# Designing a nanobody against a DUF2218 protein

The target is a DUF2218 domain-containing protein from Corynebacterium cystitidis, and the sequence used here may cover just one domain.

Target sequence: MSETLTSTARVRTERPARYAKQLASHFSRKLNTHWDSDAARGTIEFPGEGIDGTPTQVDLIASDDVLMMTMTAEPARVEECERIVAMHLIRFGAKDNLQVTWTRSGGSEAHYSVADLEK

Starting nanobody (VHH): EVQLVESGGGLVRAGGSLRLSCAASLRTDLDFDIVFGWFRQDPGKEREFVAAIVSIDGYTSYPDSVKGRFTISKDNARNAVYLQMNNLKPEDTAVYYCAVGSIFRFSPKGYDYWGQGTQVTVSS

Folding the sequences together gives this model.
């Protein structure tokens, strides 16, 4: 069985690069991140569980009116990492009412909105 | 600097209940992605994940060994986190630690601040 799967989210917004940069900057305090302002691309790396765990990589690509997020993760970690990224983006973009739907390579989905934030 | 103080440990008979408390001081520069966790440790072993609660959305997680018996909760007004432990078994005997991190809820690596620990002993 594959050690990783892919999950993708496409978030419509008037400010895709602004939010992508904000995500990368926020996570840079604790995680390996990269942001290229000229290319409007970046990455966030979540460390794996335990000594031998596979890291989760998130690629951020901002173009026109869409923020594309692609995650490569172990099946056991994908839901947690999806939720972490989505909830931060939603918190940052709460006034824009951002919504995030992750679609996994197997076809299942996870949806997040402002209703999921702690009151 | 976050300081954590656990309380509520002690000796209890199998089948009994305990409620652990963790008082946390939070710095003004901590963000809303704080994760509170409970871990336990047998002598000579690594710390074992017991429960976590994620501040941004209130999501909780438990390993199968305690699911249905243990409940983590938080009280934002008191900056406190609790672990309600029901139907305790001798194998739950351990030192229990409260922890705070910002990203991960299953691994000790994801937690930056730890309490001193409180002993829970379950007699058969």
């Amino acid at each position: 069985m594959s050690e990783t799967l892919t999950s993708t989210a496409r978030v419509r917004t008037e400010r895709p690069a602004r939010y992508a940069k904000q995500l990368a900057s926020h996570f840079s305090r604790k995680l390996n991140t990269h942001w290229d302002s000229d290319a409007a691309r970046g990455t966030i790396e979540f460390p794996g569980e335990g000594i031998d765990g596979t890291p989760t990589q998130v690629d951020l690509i901002a173009s026109d009116d869409v923020l594309m997020m692609t995650m490569t993760a172990e099946p056991a970690r994908v839901e947690e990492c999806e939720r972490i990224v989505a909830m931060h983006l939603i918190r940052f973009g709460a006034k824009d009412n951002l919504q995030v739907t992750w679609t996994r390579s197997g076809g299942s989905e996870a949806h997040y909105s402002v209703a999921d934030l702690e009151k | 600097e976050v300081q954590l103080v656990e309380s509520g440990g002690g000796l209890v008979r199998a089948g009994g209940s305990l409620r652990l408390s963790c008082a946390a001081s939070l710095r003004t520069d901590l963000d809303f992605d704080i994760v509170f966790g409970w871990f336990r440790q047998d002598p000579g072993k690594e710390r074992e994940f017991v429960a976590a609660i994620v501040s941004i959305d209130g999501y909780t997680s438990y390993p199968d060994s305690v699911k249905g018996r243990f409940t983590i909760s938080k009280d934002n007004a008191r900056n406190a986190v609790y672990l309600q432990m029901n139907n305790l078994k001798p194998e739950d005997t351990a030192v229990y630690y409260c922890a705070v991190g910002s990203i991960f809820r299953f691994s000790p690596k994801g937690y930056d601040y730890w309490g001193q620990g409180t002993q829970v002993t379950v007699s058969s």

The site is largely helical. One target helix supplies H26, F27, R29 and K30, and another runs from R77 to F92, mixing charged side chains (E80, R83, R91) with nonpolar ones (I84, M87). Target F46, P47, L117 and E118 also line the site.

The nanobody is numbered sequentially, not by an antibody scheme. It starts with CDR1 against target H88, CDR2 against R83 and M87, and CDR3 reaching F27, F46 and E80. Each step mutates the parent sequence, meaning the best design so far, and is compared with it. All structures and binding outcomes are computational estimates, and none has been measured.

## Step 1: D to N at position 31, F to Y at 106

These mutations, in CDR1 and CDR3, are expected to reduce affinity, so the parent sequence stays. Binder D31 only grazes target H26, while F106 rests against target E49 and E80. The variant drops a charge and adds a hydroxyl, but it cannot be placed reliably on the target, so its contacts offer no explanation.

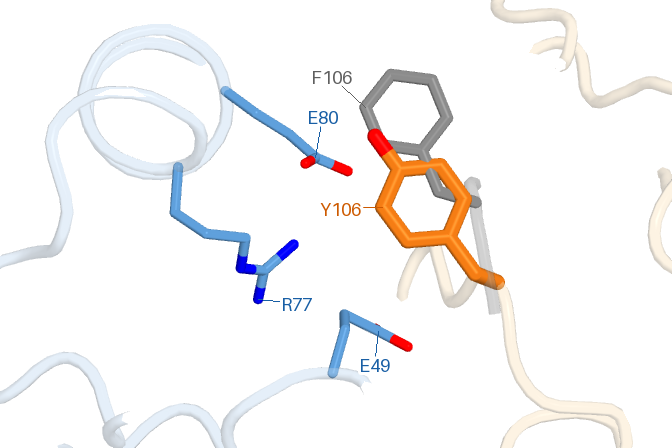
F to Y at 106 beside target E49, R77 and E80, with the old side chain gray, the new one orange and target residues blue. These views use one predicted model apiece and draw its polar contacts as dashes; the discussion ignores those that don't recur across predictions.

## Step 2: I to R at position 56, D to N at 57, F to Y at 106

The result is a predicted loss, and the mutations are dropped. In CDR2, binder I56 lies against target M87, R91 and L117, and D57 forms a salt bridge with target R83. No dependable complex emerges. Plausibly, adding a positive charge and removing a negative one suits this arginine-bearing surface poorly, though Y106 may also contribute.

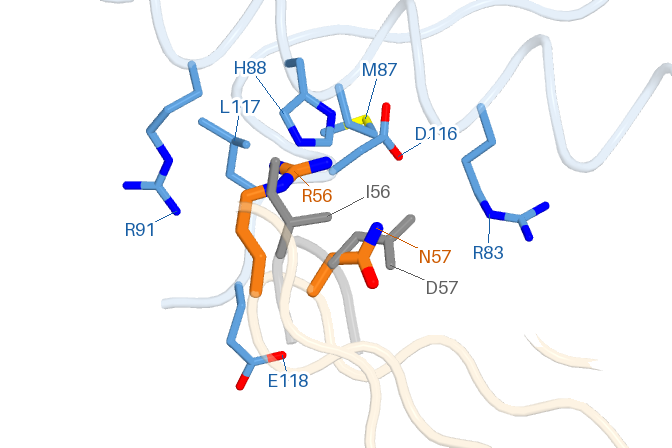
I to R at 56 and D to N at 57, overlaid on the earlier pose near target R83, M87 and R91.

## Step 3: S to E at position 102, F to W at 106

This CDR3 pair is expected to enhance affinity greatly and is carried forward. Binder S102 hardly reaches target K30, whereas E102 forms salt bridges with both R29 and K30. The larger ring of W106 gives up target E49 but spreads across F46, R77, E80, C81 and I84. Binder S61 also gains a hydrogen bond to target E80. Better charge pairing and greater burial are both reasonable explanations, and this step cannot separate them.

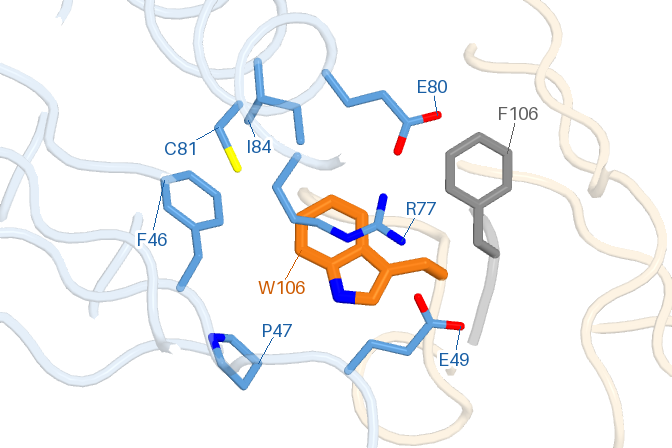
F to W at 106 among target F46, R77, E80, C81 and I84.

## Step 4: G to H at position 58, Y to M at 59

A large predicted loss leaves the parent sequence in place. Binder M59 touches target R83 as Y59 does, but H58 lacks the backbone hydrogen bond that G58 makes to target E118. Nearby, binder I56 loses its own bond to E118 and its contact with M87 and H88. Glycine allows backbone shapes that other residues resist, so replacing it may distort CDR2.

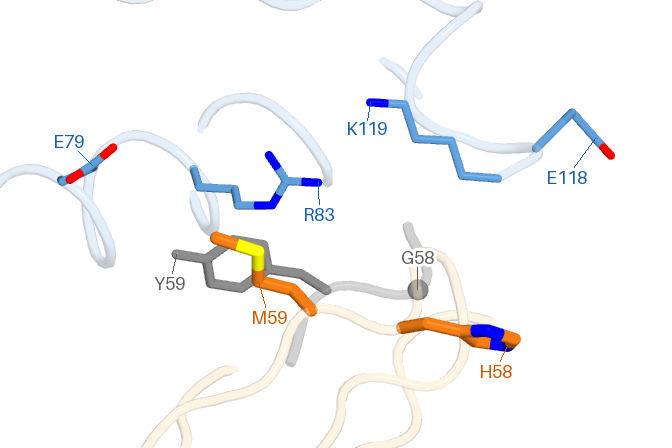
G to H at 58 and Y to M at 59 near target R83 and E118.

## Step 5: E to Y at position 102, F to I at 104, G to H at 110

Together these CDR3 mutations are predicted to be very harmful, and none is kept. They remove the charge that pairs binder E102 with target R29 and K30, and the F104 ring that covers target L31, F46 and P47. They also add bulk at G110, just beside target K30. The variant's placement is too uncertain to show which matters most.

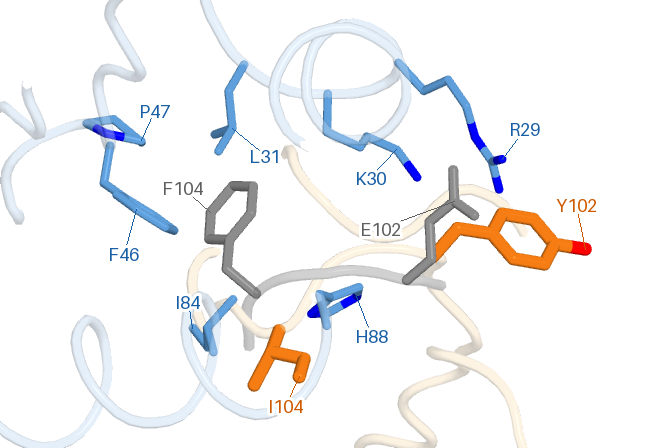
E to Y at 102 and F to I at 104, overlaid on the earlier pose near target R29, K30, F46 and P47.

## Step 6: D to Q at position 33, D to W at 57, Y to Q at 59

Predicted affinity falls sharply, so the parent sequence stands. Binder D33 in CDR1 hydrogen-bonds to target H26 and H88, while D57 and Y59 engage target R83. Modelling finds no convincing arrangement for the variant, but losing both carboxylates on a basic surface is a likely cost.

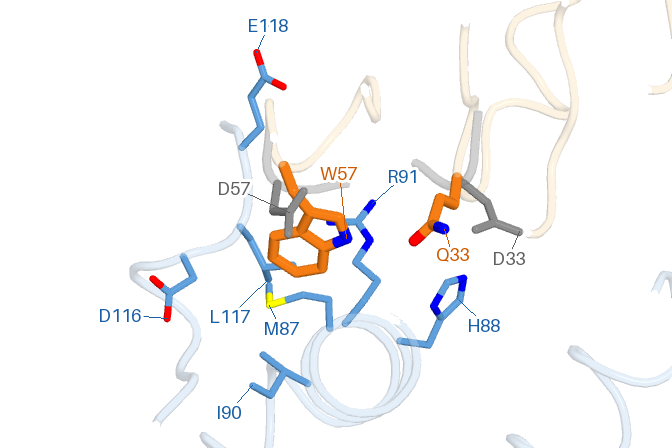
D to Q at 33 and D to W at 57, overlaid on the earlier pose near target M87, H88 and R91.

## Step 7: F to W at position 32, D to P at 33

This CDR1 pair is expected to reduce affinity severely and is discarded. Binder F32 sits against target R91 and F92, where tryptophan would need more room. Proline cannot reproduce the hydrogen bonds from D33 to the target histidines, and it constrains the backbone. These remain inferences, since the variant has no trustworthy binding geometry.

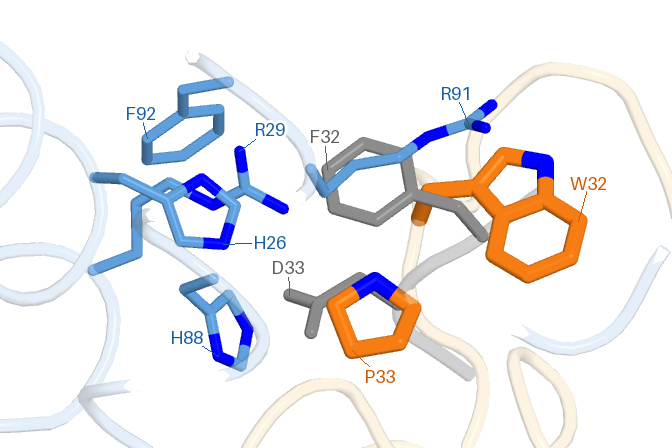
F to W at 32 and D to P at 33, overlaid on the earlier pose near target H26, H88, R91 and F92.

## Step 8: Y to R at position 59, I to L at 103

The prediction is a large loss, and the parent sequence is retained. Binder Y59 leans on target R83, and I103 nestles against target H26, F27 and K30. Arginine could be repelled by R83, and leucine branches differently from isoleucine. With no well-defined complex, neither can be singled out.

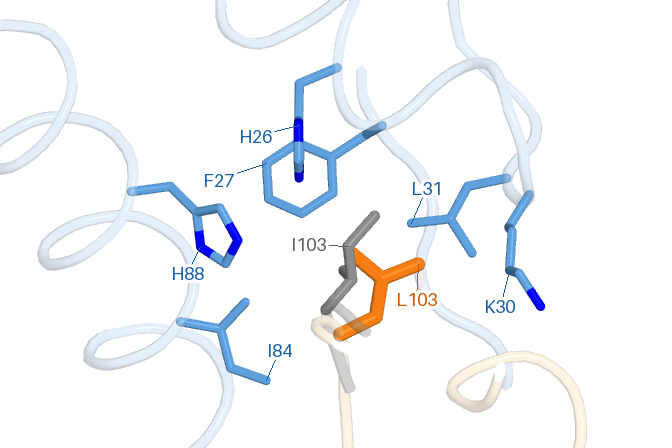
I to L at 103 near target H26, F27 and K30.

## Step 9: K to N at position 109, G to A at 110

These CDR3 mutations are predicted to be harmful and are not adopted. Both positions only brush target K30, before and after. The losses lie elsewhere: binder E102 no longer pairs with target K30, I103 leaves target H26, and S61 loses its bond to target E80. A shift in loop shape may be responsible.

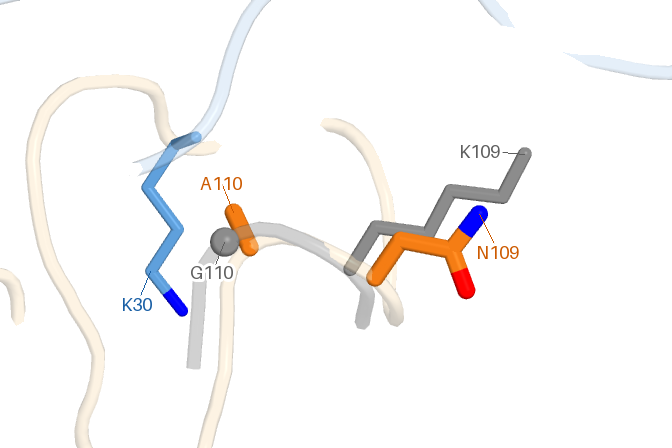
K to N at 109 and G to A at 110 beside target K30.

## Step 10: I to L at position 56

This single CDR2 mutation is expected to enhance affinity, and it joins the parent sequence. Like isoleucine, L56 contacts target M87, H88, R91 and L117 and keeps the backbone hydrogen bond to E118. Elsewhere, binder D31 gains a salt bridge with target R29, and Y59 reaches target E80. The unchanged local contacts do not explain the result, though moving the side-chain branch outward may let the nanobody settle better.

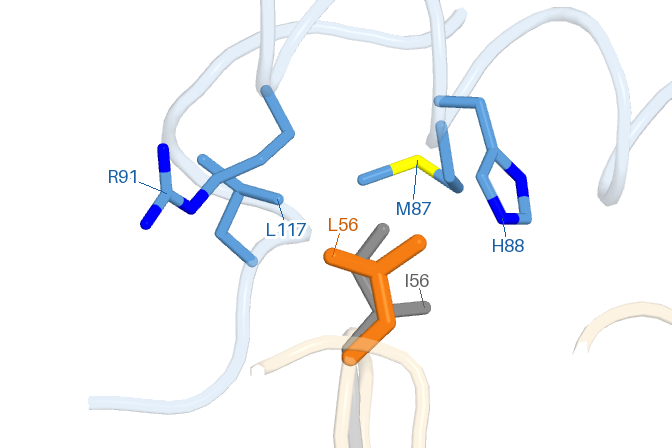
I to L at 56 among target M87, H88, R91 and L117.

## Step 11: F to P at position 32, D to E at 33, Y to N at 59

A large predicted loss rules out this set. Binder E33 preserves the hydrogen bonds to target H26 and H88 and adds a salt bridge with R91. However, P32 retains only target R91, giving up the contacts of F32 with H26, H88 and F92, and N59 keeps target R83 but not E80. Binder D31 and E102 also lose salt bridges, to target R29 and K30 respectively. The new ion pair apparently cannot offset all this.

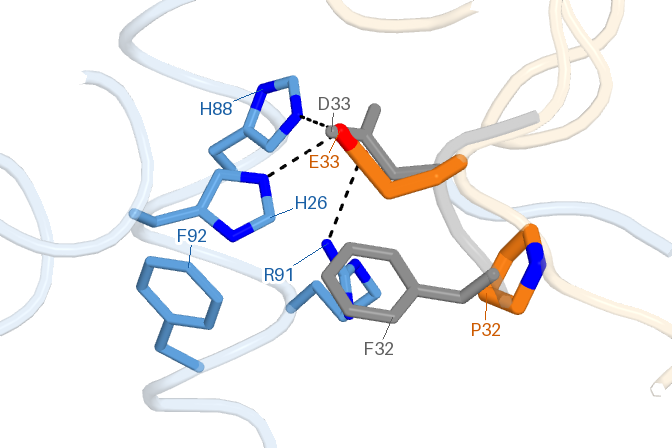
F to P at 32 and D to E at 33 near target H26, H88, R91 and F92.

## Step 12: F to I at position 32, Y to R at 59, W to F at 106

The combination is expected to reduce affinity markedly and is set aside. It removes the binder's rings at 32 and 59 and again puts arginine near target R83. Phenylalanine also lacks the indole NH with which W106 can hydrogen-bond to the backbone of target P47. Any of these could explain why the variant cannot be positioned with confidence.

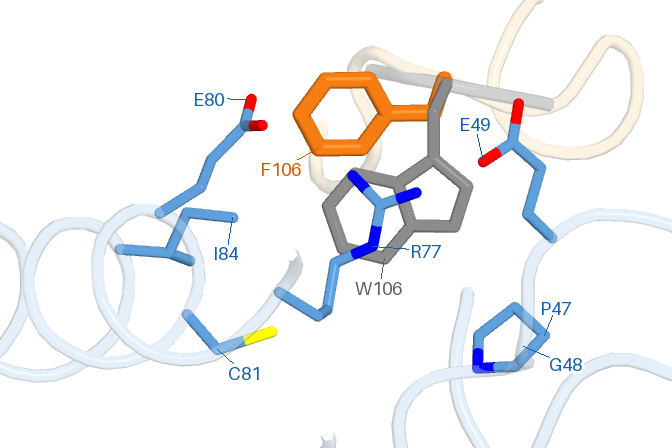
W to F at 106, overlaid on the earlier pose near target P47, R77, C81 and I84.

## Step 13: D to L at position 29

This CDR1 mutation is predicted to be harmful, so D29 stays. Neither side chain makes lasting contact with the target, yet binder L56 loses touch with target H88, and D57 with target M87. The effect seems indirect, and the contacts do not reveal its cause.

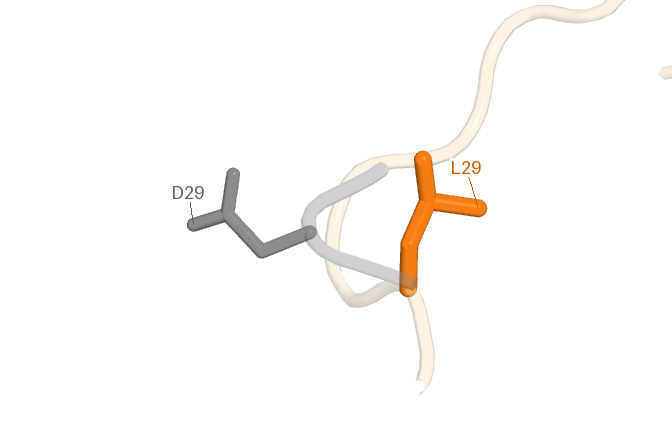
D to L at 29, with no target residue near enough to draw.

## Step 14: Y to H at position 59, E to S at 102, R to Y at 105

A predicted gain makes this variant the parent sequence. Binder H59 leaves target E80 but adds a hydrogen bond to R83. S102 trades the glutamate's salt bridges for side-chain and backbone hydrogen bonds with target K30, which also bonds to the backbone of binder G110. Y105 replaces a salt bridge to target E80 with a ring lying against E80 and I84. Close fit may matter more here than ion pairs, though no single mutation can take the credit.

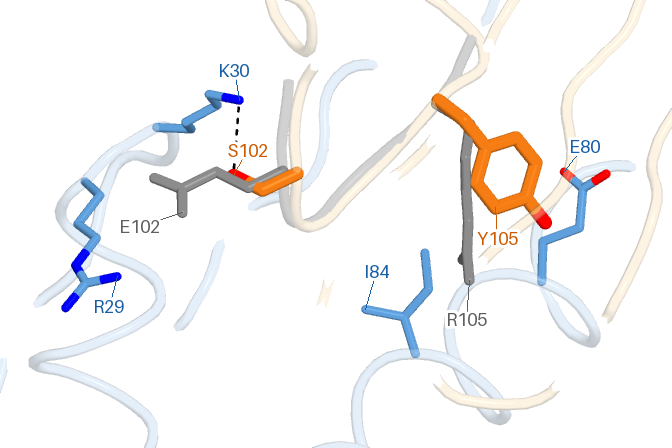
E to S at 102 and R to Y at 105 near target R29, K30, E80 and I84.

## Step 15: S to D at position 102, Y to R at 105, W to F at 106

These mutations are predicted to be very harmful and are left behind. Binder D102 forms a salt bridge with target K30, but R105 and F106 merely skim target E80. Gone are the contacts of Y105 and W106 with target F46, R77, C81 and I84, and the bond to P47. Binder F32 also slips off target H26 and H88, suggesting that the CDR3 rings help seat the whole nanobody.

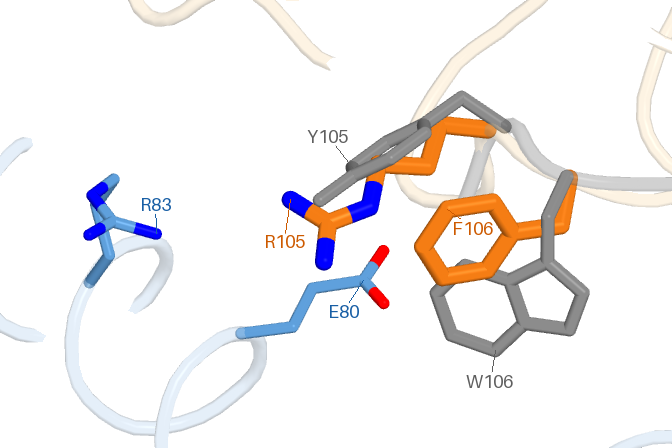
Y to R at 105 and W to F at 106 near target E80 and R83, with the old binder overlaid on the new pose.

## Step 16: Y to D at position 105

This mutation alone brings a large predicted loss, so Y105 remains. The tyrosine covers target E80 and I84, whereas aspartate holds no stable contact. Binder F32, S61 and S102 also lose interactions. Aspartate is probably too short to reach I84, which both tyrosine and arginine can touch, and may be repelled by E80.

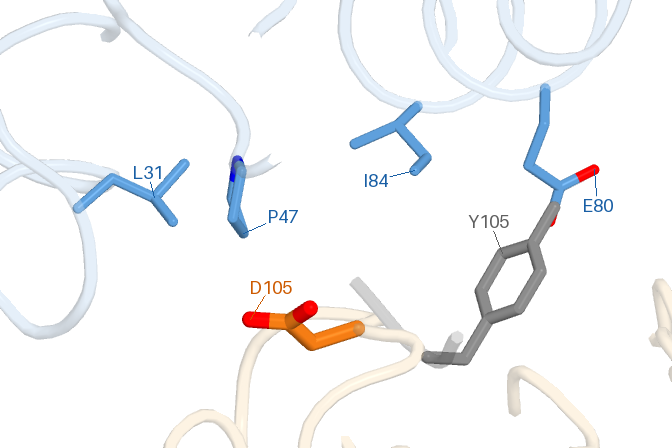
Y to D at 105 near target E80 and I84.

## The final design

The best design comes from step 14. It differs from the start by I to L at 56, Y to H at 59, R to Y at 105 and F to W at 106, with position 102 back to serine. Its interface is modelled with confidence, and its predicted binding is far better than the start's.

Final sequence: EVQLVESGGGLVRAGGSLRLSCAASLRTDLDFDIVFGWFRQDPGKEREFVAAIVSLDGHTSYPDSVKGRFTISKDNARNAVYLQMNNLKPEDTAVYYCAVGSIFYWSPKGYDYWGQGTQVTVSS

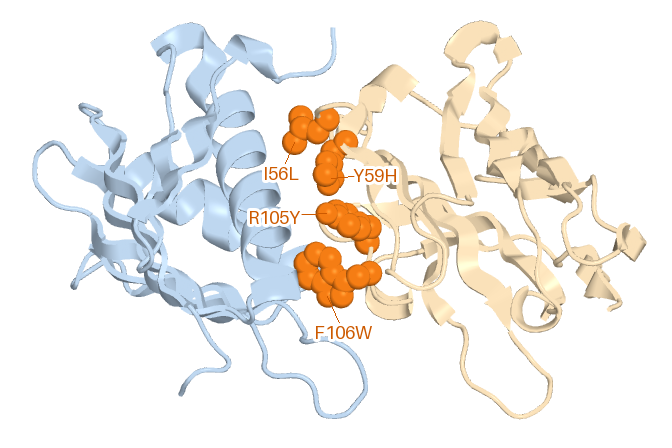
The final complex, with the target pale blue, the binder pale orange and side chains that differ from the start as orange spheres.

## What this target wants

The predictions favor a bulky, largely aromatic CDR3. Binder I103 meets target H26 and F27, F104 covers target L31, F46 and P47, and Y105 lies over target E80 and I84. Tryptophan at 106 offers both a broad surface and a hydrogen-bond donor. Target K30 is served by a small polar residue at binder 102, the backbone of G110 and an acid at 112.

In CDR1, the models favor a phenyl ring at 32 and an acid at 33, facing the target's histidines. In CDR2, they favor leucine at 56 against target M87 and L117, glycine at 58, and aspartate at 57 with histidine at 59 to engage target R83.

The predictions argue against arginine at binder 56 or 59, proline at 32 or 33, aspartate at 105, leucine at 29, and replacing G58 or G110. Only the preferences at 29, 56 (leucine over isoleucine) and 105 (tyrosine over aspartate) rest on single mutations, so the others are more tentative. Overall, the predictions favor preserving aromatic contact and loop shape over adding a salt bridge at their expense.